# Shaping a nanobody against a RelE/ParE family toxin

The starting design was a 113-residue nanobody with no reliably predicted position on its target, a type II toxin-antitoxin system RelE/ParE family toxin from Brevundimonas. Every structure and outcome described here was computed, and none was measured.

Target sequence: MKVIVTPVAQADLRRLGQFLVAKSPRAARRAVNLIEEALISLQEMPDRTPIREDGIRELMVRFGAGGYVARYRVMADHVIVLRIFHMREDR

Starting nanobody: QVQLQESGGGLVQPGGSLRLSCAASGTSFSDLLTGWYRQAPGKERELVASIFGRLLINYAESVEGRFTISRDNVKNTLYLQMNSLKPEDTAMYYCRDDANDSWGQGTQVTVSS

The two are predicted to dock like this:
């Protein structure tokens, strides 16, 4: 199943990447690898996570004491990643 | 800072192919978000293809199945293979590394019958 990252989610990835590099280039590389692997994992069994509301699901990506959340929707033939944010960001 | 230089543009007939290259110098590409953008006359710059990390690839719907992005970390170069080119693909193509907030100078692609 194909994983599509929306323009809004791509902007989220850009923001997160710039923030991570500013804090620690090594941590940034580790976090990017984990987020990438998590998003790619949605190609298989994308409905394994609980539905929050309006068919939106969340995938948790642990990193250190916190992590990241990817909000996504499962469509008939693809997965659409809607948002990506750090767990400590105001929601 | 990283400096980015695009090459490989040119004039091609519809249905033709081109391979764009973006060489990074000064330092390497980041492993964050890198990609290709394009801007046609009178239009806003738009995303064509991107790589998040090393493997997560996304394409604009208009180029899906025709264009292929790749990166060679040994040569420190980002590529865009463009097949089945159409007149609407005519634009200045730019390479970008988001983590370094860097753009290339652009390379012109012209598809005309």
């Amino acid at each position: 199943m194909k994983v599509i990252v929306t323009p809004v989610a791509q902007a989220d990835l850009r923001r997160l990447g710039q923030f991570l590099v500013a804090k620690s280039p090594r941590a940034a590389r580790r976090a990017v690898n984990l987020i990438e692997e998590a998003l790619i994992s949605l190609q298989e069994m994308p409905d394994r996570t609980p539905i929050r509301e309006d068919g939106i699901r969340e995938l948790m990506v642990r990193f250190g004491a916190g992590g990241y959340v990817a909000r996504y929707r499962v469509m008939a033939d693809h997965v659409i990643v809607l948002r990506i944010f750090h767990m400590r960001e105001d929601r | 800072q990283v400096q980015l230089q695009e090459s490989g543009g040119g004039l091609v007939q519809p249905g033709g192919s081109l391979r764009l290259s973006c060489a990074a110098s000064g330092t390497s590409f980041s492993d964050l978000l890198t990609g290709w953008y394009r801007q046609a006359p009178g239009k806003e710059r738009e995303l064509v293809a991107s790589i998040f990390g090393r493997l997560l690839i996304n394409y604009a719907e208009s180029v899906e199945g025709r264009f292929t992005i790749s990166r060679d970390n040994v040569k420190n170069t980002l590529y865009l293979q463009m097949n089945s080119l159409k007149p609407e693909d005519t634009a200045m193509y730019y390479c970008r590394d988001d983590a370094n907030d860097s753009w290339g100078q652009g390379t012109q692609v012209t598809v005309s019958s």

Residues are numbered sequentially along each chain, without an antibody numbering scheme. All mutations were in the binder, and each candidate was built from the best design so far and compared with it.

## CDR1 and the target's helices

The binder with L32F was predicted to bind more avidly than the starting design. The complex now had a defined pose, with the CDR1 phenylalanine against target L16, G17, L20 and V32. Glycine leaves room on a helix surface, and the ring plausibly filled this nonpolar hollow. L32F was carried forward.

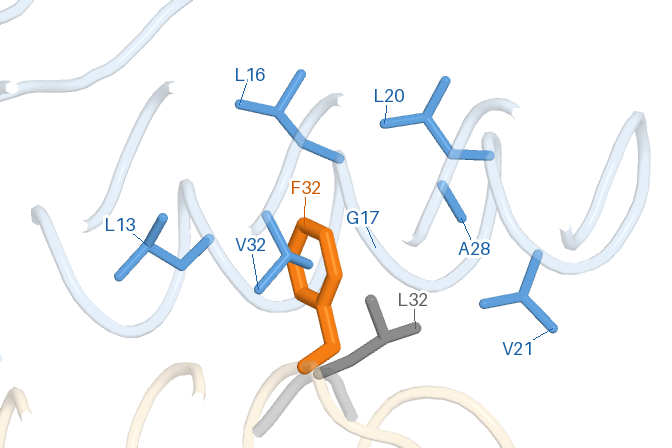
L32F near target L16, G17, L20 and V32, with the old side chain gray, the new one orange and target residues blue. The close-ups each come from a single predicted structure, whose polar contacts are dashed; a bond that most other predictions lack is treated as absent in the text.

Once F32Y/L56F/D98A was introduced, the predicted interaction weakened greatly, and no reliable pose remained. Binder F32 had occupied the nonpolar hollow, L56 in CDR2 had touched target V5 and L39, and D98 in CDR3 had formed a salt bridge with target R14. Burying a hydroxyl or removing that charge pair could each have been costly, but the three effects could not be separated.

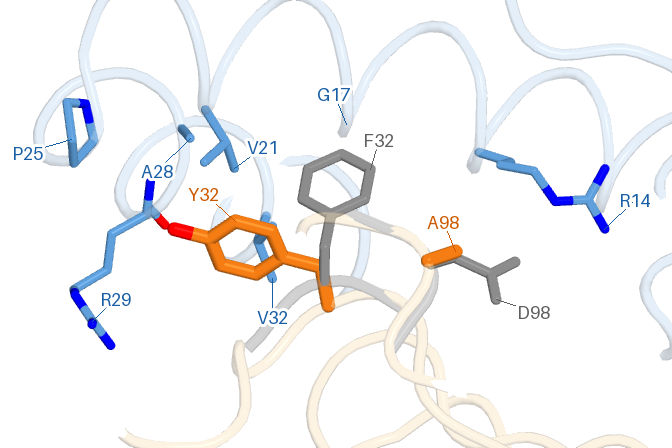
F32Y and D98A, laid onto the earlier design's pose, near target R14, G17, V21 and V32.

## CDR2 around target E36

The G53F variant showed reduced binding in the prediction. Binder G53 had only grazed target V32 and E36, and with phenylalanine the pose became uncertain. The ring may have lacked room, or the loop may have needed glycine's backbone flexibility.

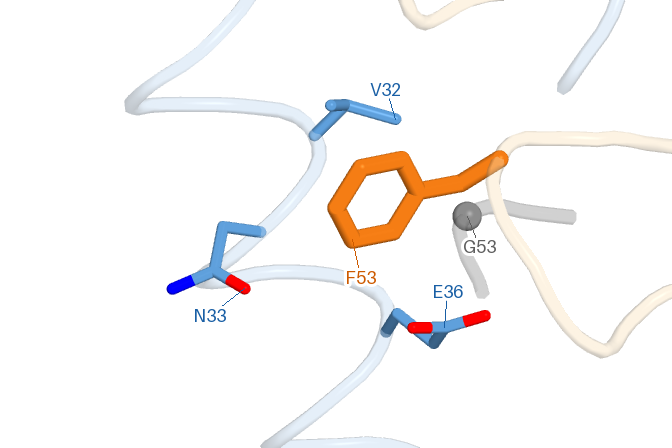
G53F near target V32, N33 and E36.

Against the best design so far, F52W was predicted to make a poorer binder. F52 had nestled among target L13, V32, I35 and E36, whereas the tryptophan variant could not be placed reliably. The larger ring system was probably too bulky for this mostly nonpolar site.

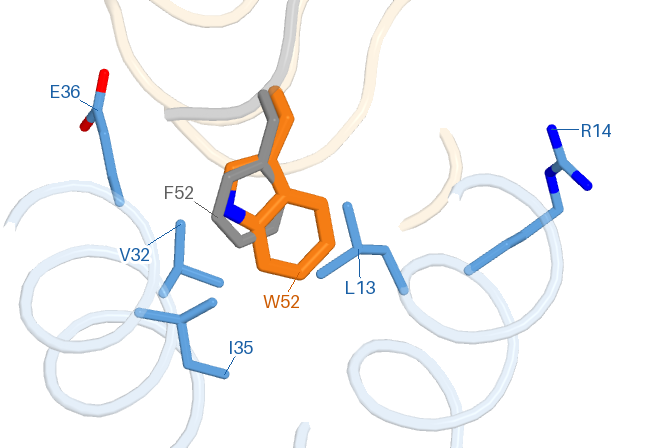
F52W near target L13, V32, I35 and E36.

For R54K, the computed binding verdict was neutral. Both residues made a backbone hydrogen bond to target E36, a contact that need not depend on the side chain, and both carried a positive charge. R54 was retained.

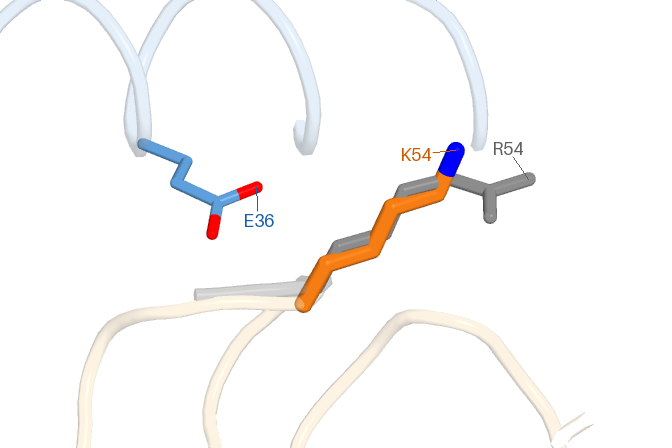
R54K beside target E36.

## CDR1 and its partner loops

The binder with D31P/L55R was expected to bind more avidly than the best design so far. In CDR1, D31 gave up a salt bridge with target R29, and proline lay against target A28, R29 and V32. In CDR2, arginine kept leucine's backbone hydrogen bond to target E36 and its contact with I40, while framework Y37 lost a hydrogen bond to target R14. Closer packing or positive charge near an acidic stretch might have helped, though neither mutation was tested alone. Both were carried forward.

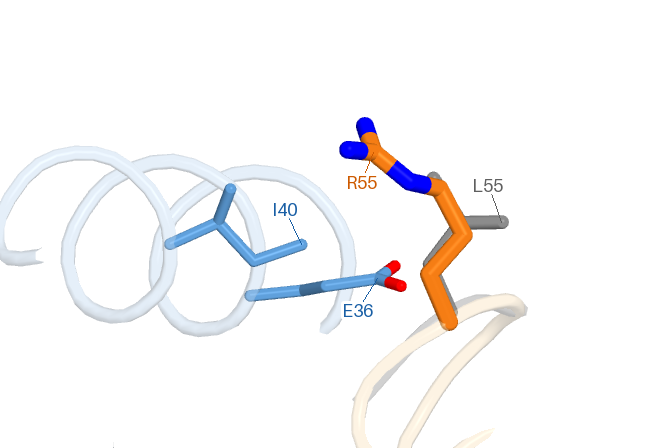
L55R beside target E36 and I40.

Once F32L was introduced, the modelled interaction weakened. Leucine kept target G17, A28 and V32 and reached V21, but lost L16 and L20. Binder P31 also lost target V32, and A99 lost G17, although L33 and Y37 gained contacts with target R14. With these neighbors, the smaller side chain apparently filled the hollow less well, and F32 stayed.

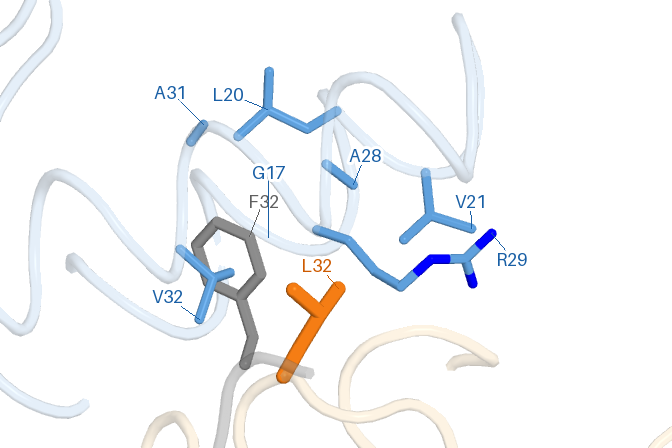
F32L near target G17, L20, V21, A28 and V32.

The L33N/R54N/R96E variant showed reduced predicted binding. In CDR3, E96 replaced a like-charge encounter with target R14 by a salt bridge, and N54 preserved the backbone hydrogen bond to target E36. However, L33 had rested on target Q10, whereas asparagine only brushed Q10, L13 and R14. Lost packing or lost positive charge may have been responsible, and an attractive new charge pair was not enough for the set to be kept.

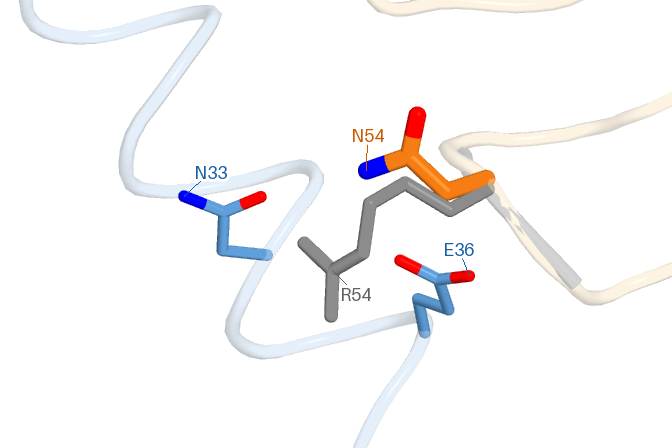
R54N near target N33 and E36.

Against the best design so far, P31I/L33A was predicted to give a poorer binder. Isoleucine kept only target R29 of proline's three partners, and alanine gave up target Q10 and scarcely reached R14. Binder F32 gained target V21, but A99 lost G17. Thinner CDR1 packing was a plausible cause, and this was the second discarded candidate to shorten or polarize the side chain at 33.

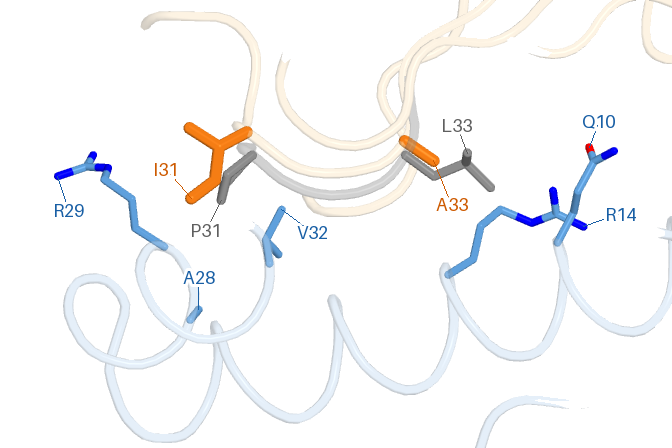
P31I and L33A near target Q10, R14, A28, R29 and V32.

## The target's strand and the helix around G17

For S50G/L56F, the predicted verdict was neutral. Binder position 50 lost its faint contact with target Q10. F56 spread beyond leucine's partners, target V5 and L39, to V3, E36 and I40, with a backbone hydrogen bond to E36. Elsewhere, binder L47 and F52 gained contacts, while P31 and A99 lost some and the D98 salt bridge with target R14 disappeared. Gains and losses may have cancelled, and the pair was not kept.

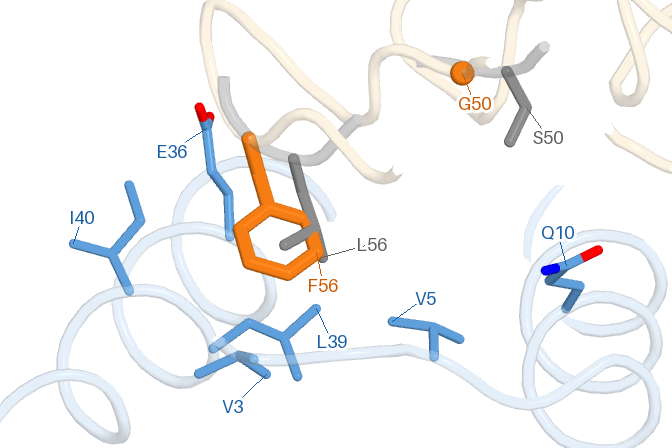
S50G and L56F near target V3, V5, Q10, L39 and I40.

The binder with A99I was expected to bind about as avidly as the best design so far. Alanine had touched target G17, and isoleucine extended to V21 as well, but binder P31 lost target V32. The extra nonpolar contact brought no clear net benefit here, so A99 stayed.

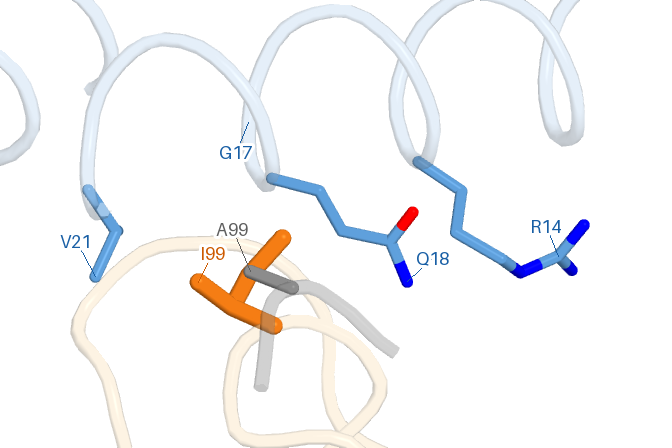
A99I near target G17 and V21.

## CDR1 together with CDR3

Once P31V was introduced, the predicted interaction persisted essentially unaltered. Valine kept target R29 and V32 while losing A28, suggesting that proline's ring was not essential. P31 was retained.

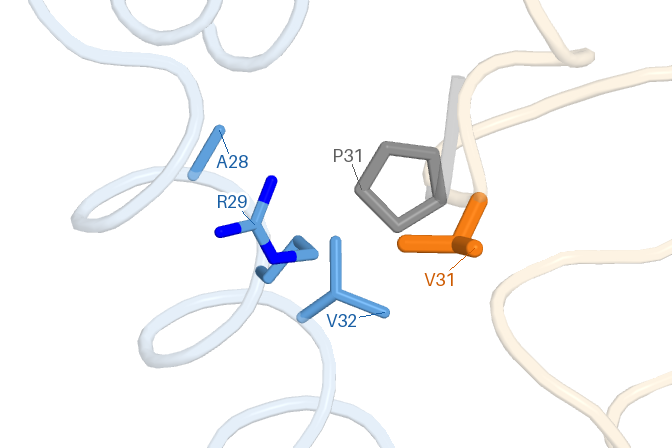
P31V near target A28, R29 and V32.

The P31T/F32R/D98E variant showed greatly reduced binding in the model and had no dependable pose. Polar threonine replaced the proline that had touched target A28, R29 and V32, and arginine put a charge where F32 had met nonpolar residues. Glutamate kept the charge of D98 but added length, possibly disturbing its salt bridge with target R14 and backbone hydrogen bond to Q18. No single mutation could be blamed.

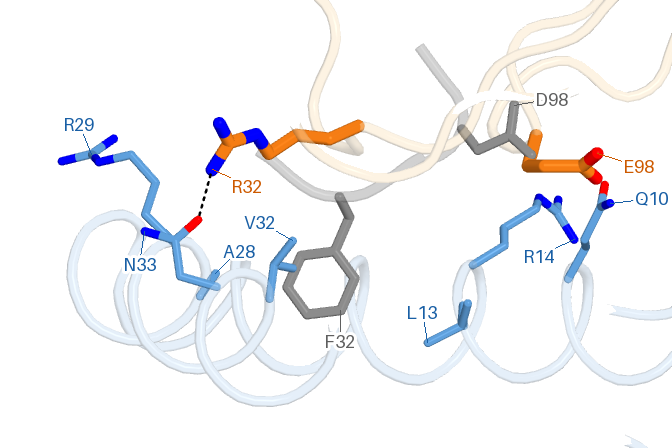
F32R and D98E near target L13, R14, A28, R29 and V32.

Against the best design so far, F32E/D98E was predicted to make a far poorer binder, again without a settled pose. Charges of both signs had now been tried in the hollow by target L16 and L20, where shedding their water would be expensive. Both candidates also carried D98E, however, so disruption at target R14 was an equally open explanation.

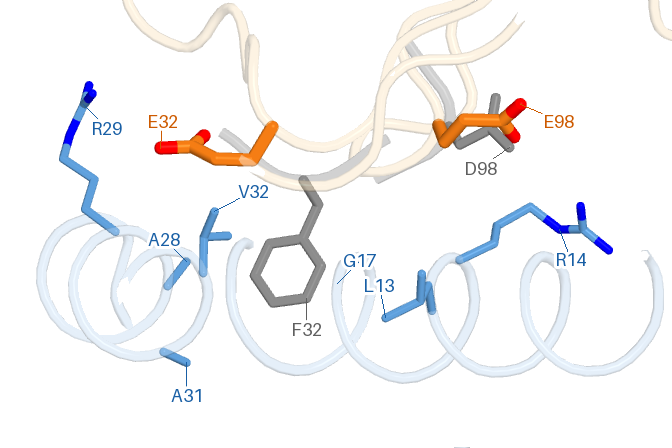
F32E and D98E, laid onto the earlier design's pose, near target R14, G17, A28 and V32.

For P31R/F32L/A99V, the computed verdict was favorable. R31 traded proline's packing for a backbone hydrogen bond to target R29, despite their like charges. L32 left target L16, G17 and L20 and lay on A28, R29 and V32. V99 covered target G17 and V21, and binder L33 gained target R14. Since F32L alone had been unfavorable, its effect appeared to depend on its company, perhaps because valine covered surface the ring had vacated. All three were carried forward.

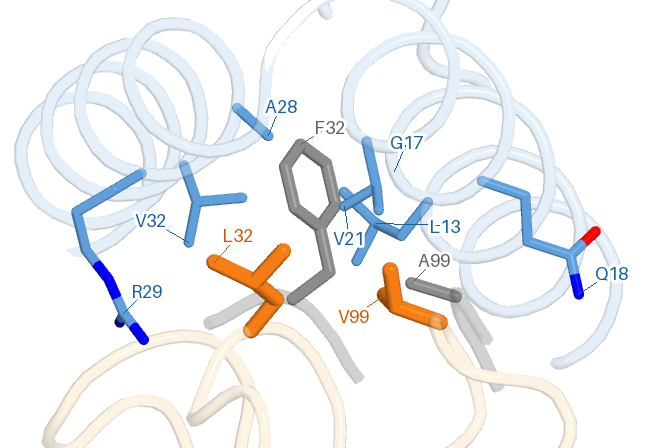
F32L and A99V near target G17, V21, A28, R29 and V32.

The binder with V99I was predicted to bind more avidly than the best design so far, and the mutation was kept. Both residues touched target G17 and V21, while binder R31 no longer lay close to the charge of target R29. Isoleucine had been neutral in the design with P31 and F32, so its extra carbon may have been useful only after those neighbors changed. The contacts did not settle this.

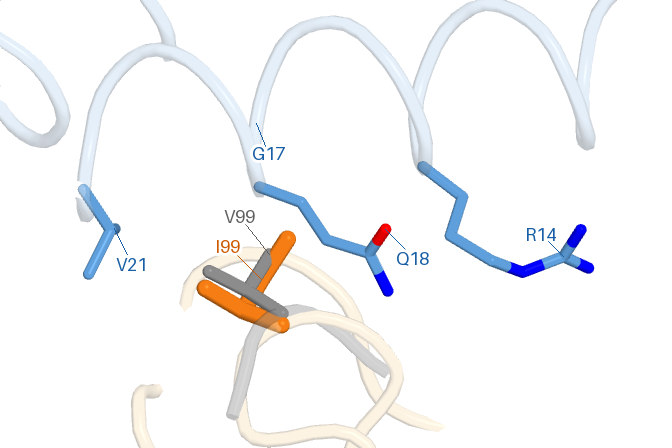
V99I near target G17 and V21.

## CDR2 between strand and helix

Once F52I was introduced, the predicted interaction strengthened. Isoleucine kept target L13, gave up V32, I35 and E36, and reached V5 on the strand. Binder L32 gained target A28, and L56 gained E36. Together with the tryptophan result, this suggested that a smaller side chain let the loops seat better, even with fewer partners of its own. F52I was kept.

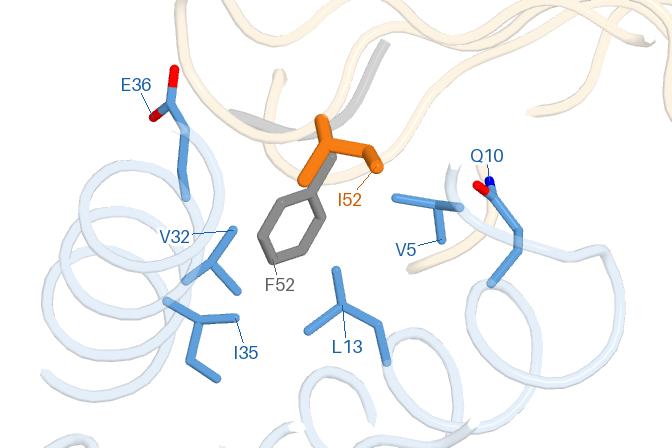
F52I near target V5, L13, V32, I35 and E36.

## What the target wants from a binder

The best design overall carried D31R/F52I/L55R/A99I, with position 32 back at its original leucine. It had a confidently modelled interface and was predicted to bind far better than the starting design.

Best design: QVQLQESGGGLVQPGGSLRLSCAASGTSFSRLLTGWYRQAPGKERELVASIIGRRLINYAESVEGRFTISRDNVKNTLYLQMNSLKPEDTAMYYCRDDINDSWGQGTQVTVSS

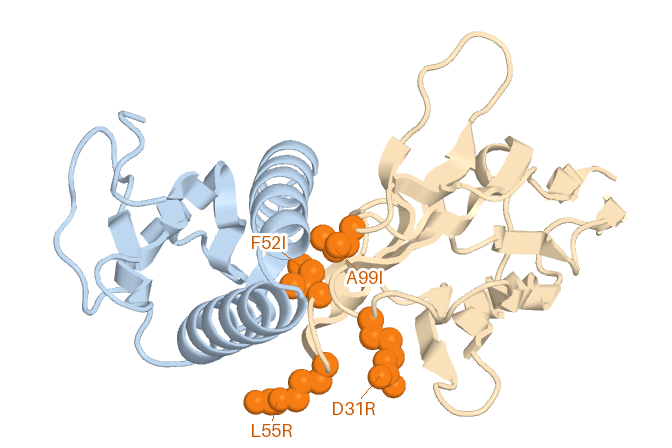
The whole final complex, with the target pale blue, the binder pale orange and side chains that differ from the start as orange spheres.

The predictions favored nonpolar side chains fitted to the target's helices and neighboring strand. Binder L32 covered target A28, R29 and V32, and I99 covered G17 and V21. These were best chosen together with position 31, since phenylalanine beat leucine at 32 beside P31 and A99. Binder L33 lay on target Q10, L13 and R14, I52 on V5 and L13, and L56 on E36, L39 and I40.

Polar contacts completed the interface. Binder positions 54 to 56 made backbone hydrogen bonds to target E36, with arginine or lysine serving at 54, and R55 paired with target E37. Binder D98 formed a salt bridge with target R14 and a backbone hydrogen bond to Q18, while R96 rested against R14 despite their like charges. Binder Y37, S50, N58 and E64 bonded to target R14, Q10, the V5 backbone and K2, respectively, although their individual worth was not isolated.

The predictions argued directly against tryptophan at binder position 52 and phenylalanine in place of G53. More tentatively, because these changes came only in combinations, they disfavored polar or charged residues at 32, small or polar ones at 33, and replacing D98.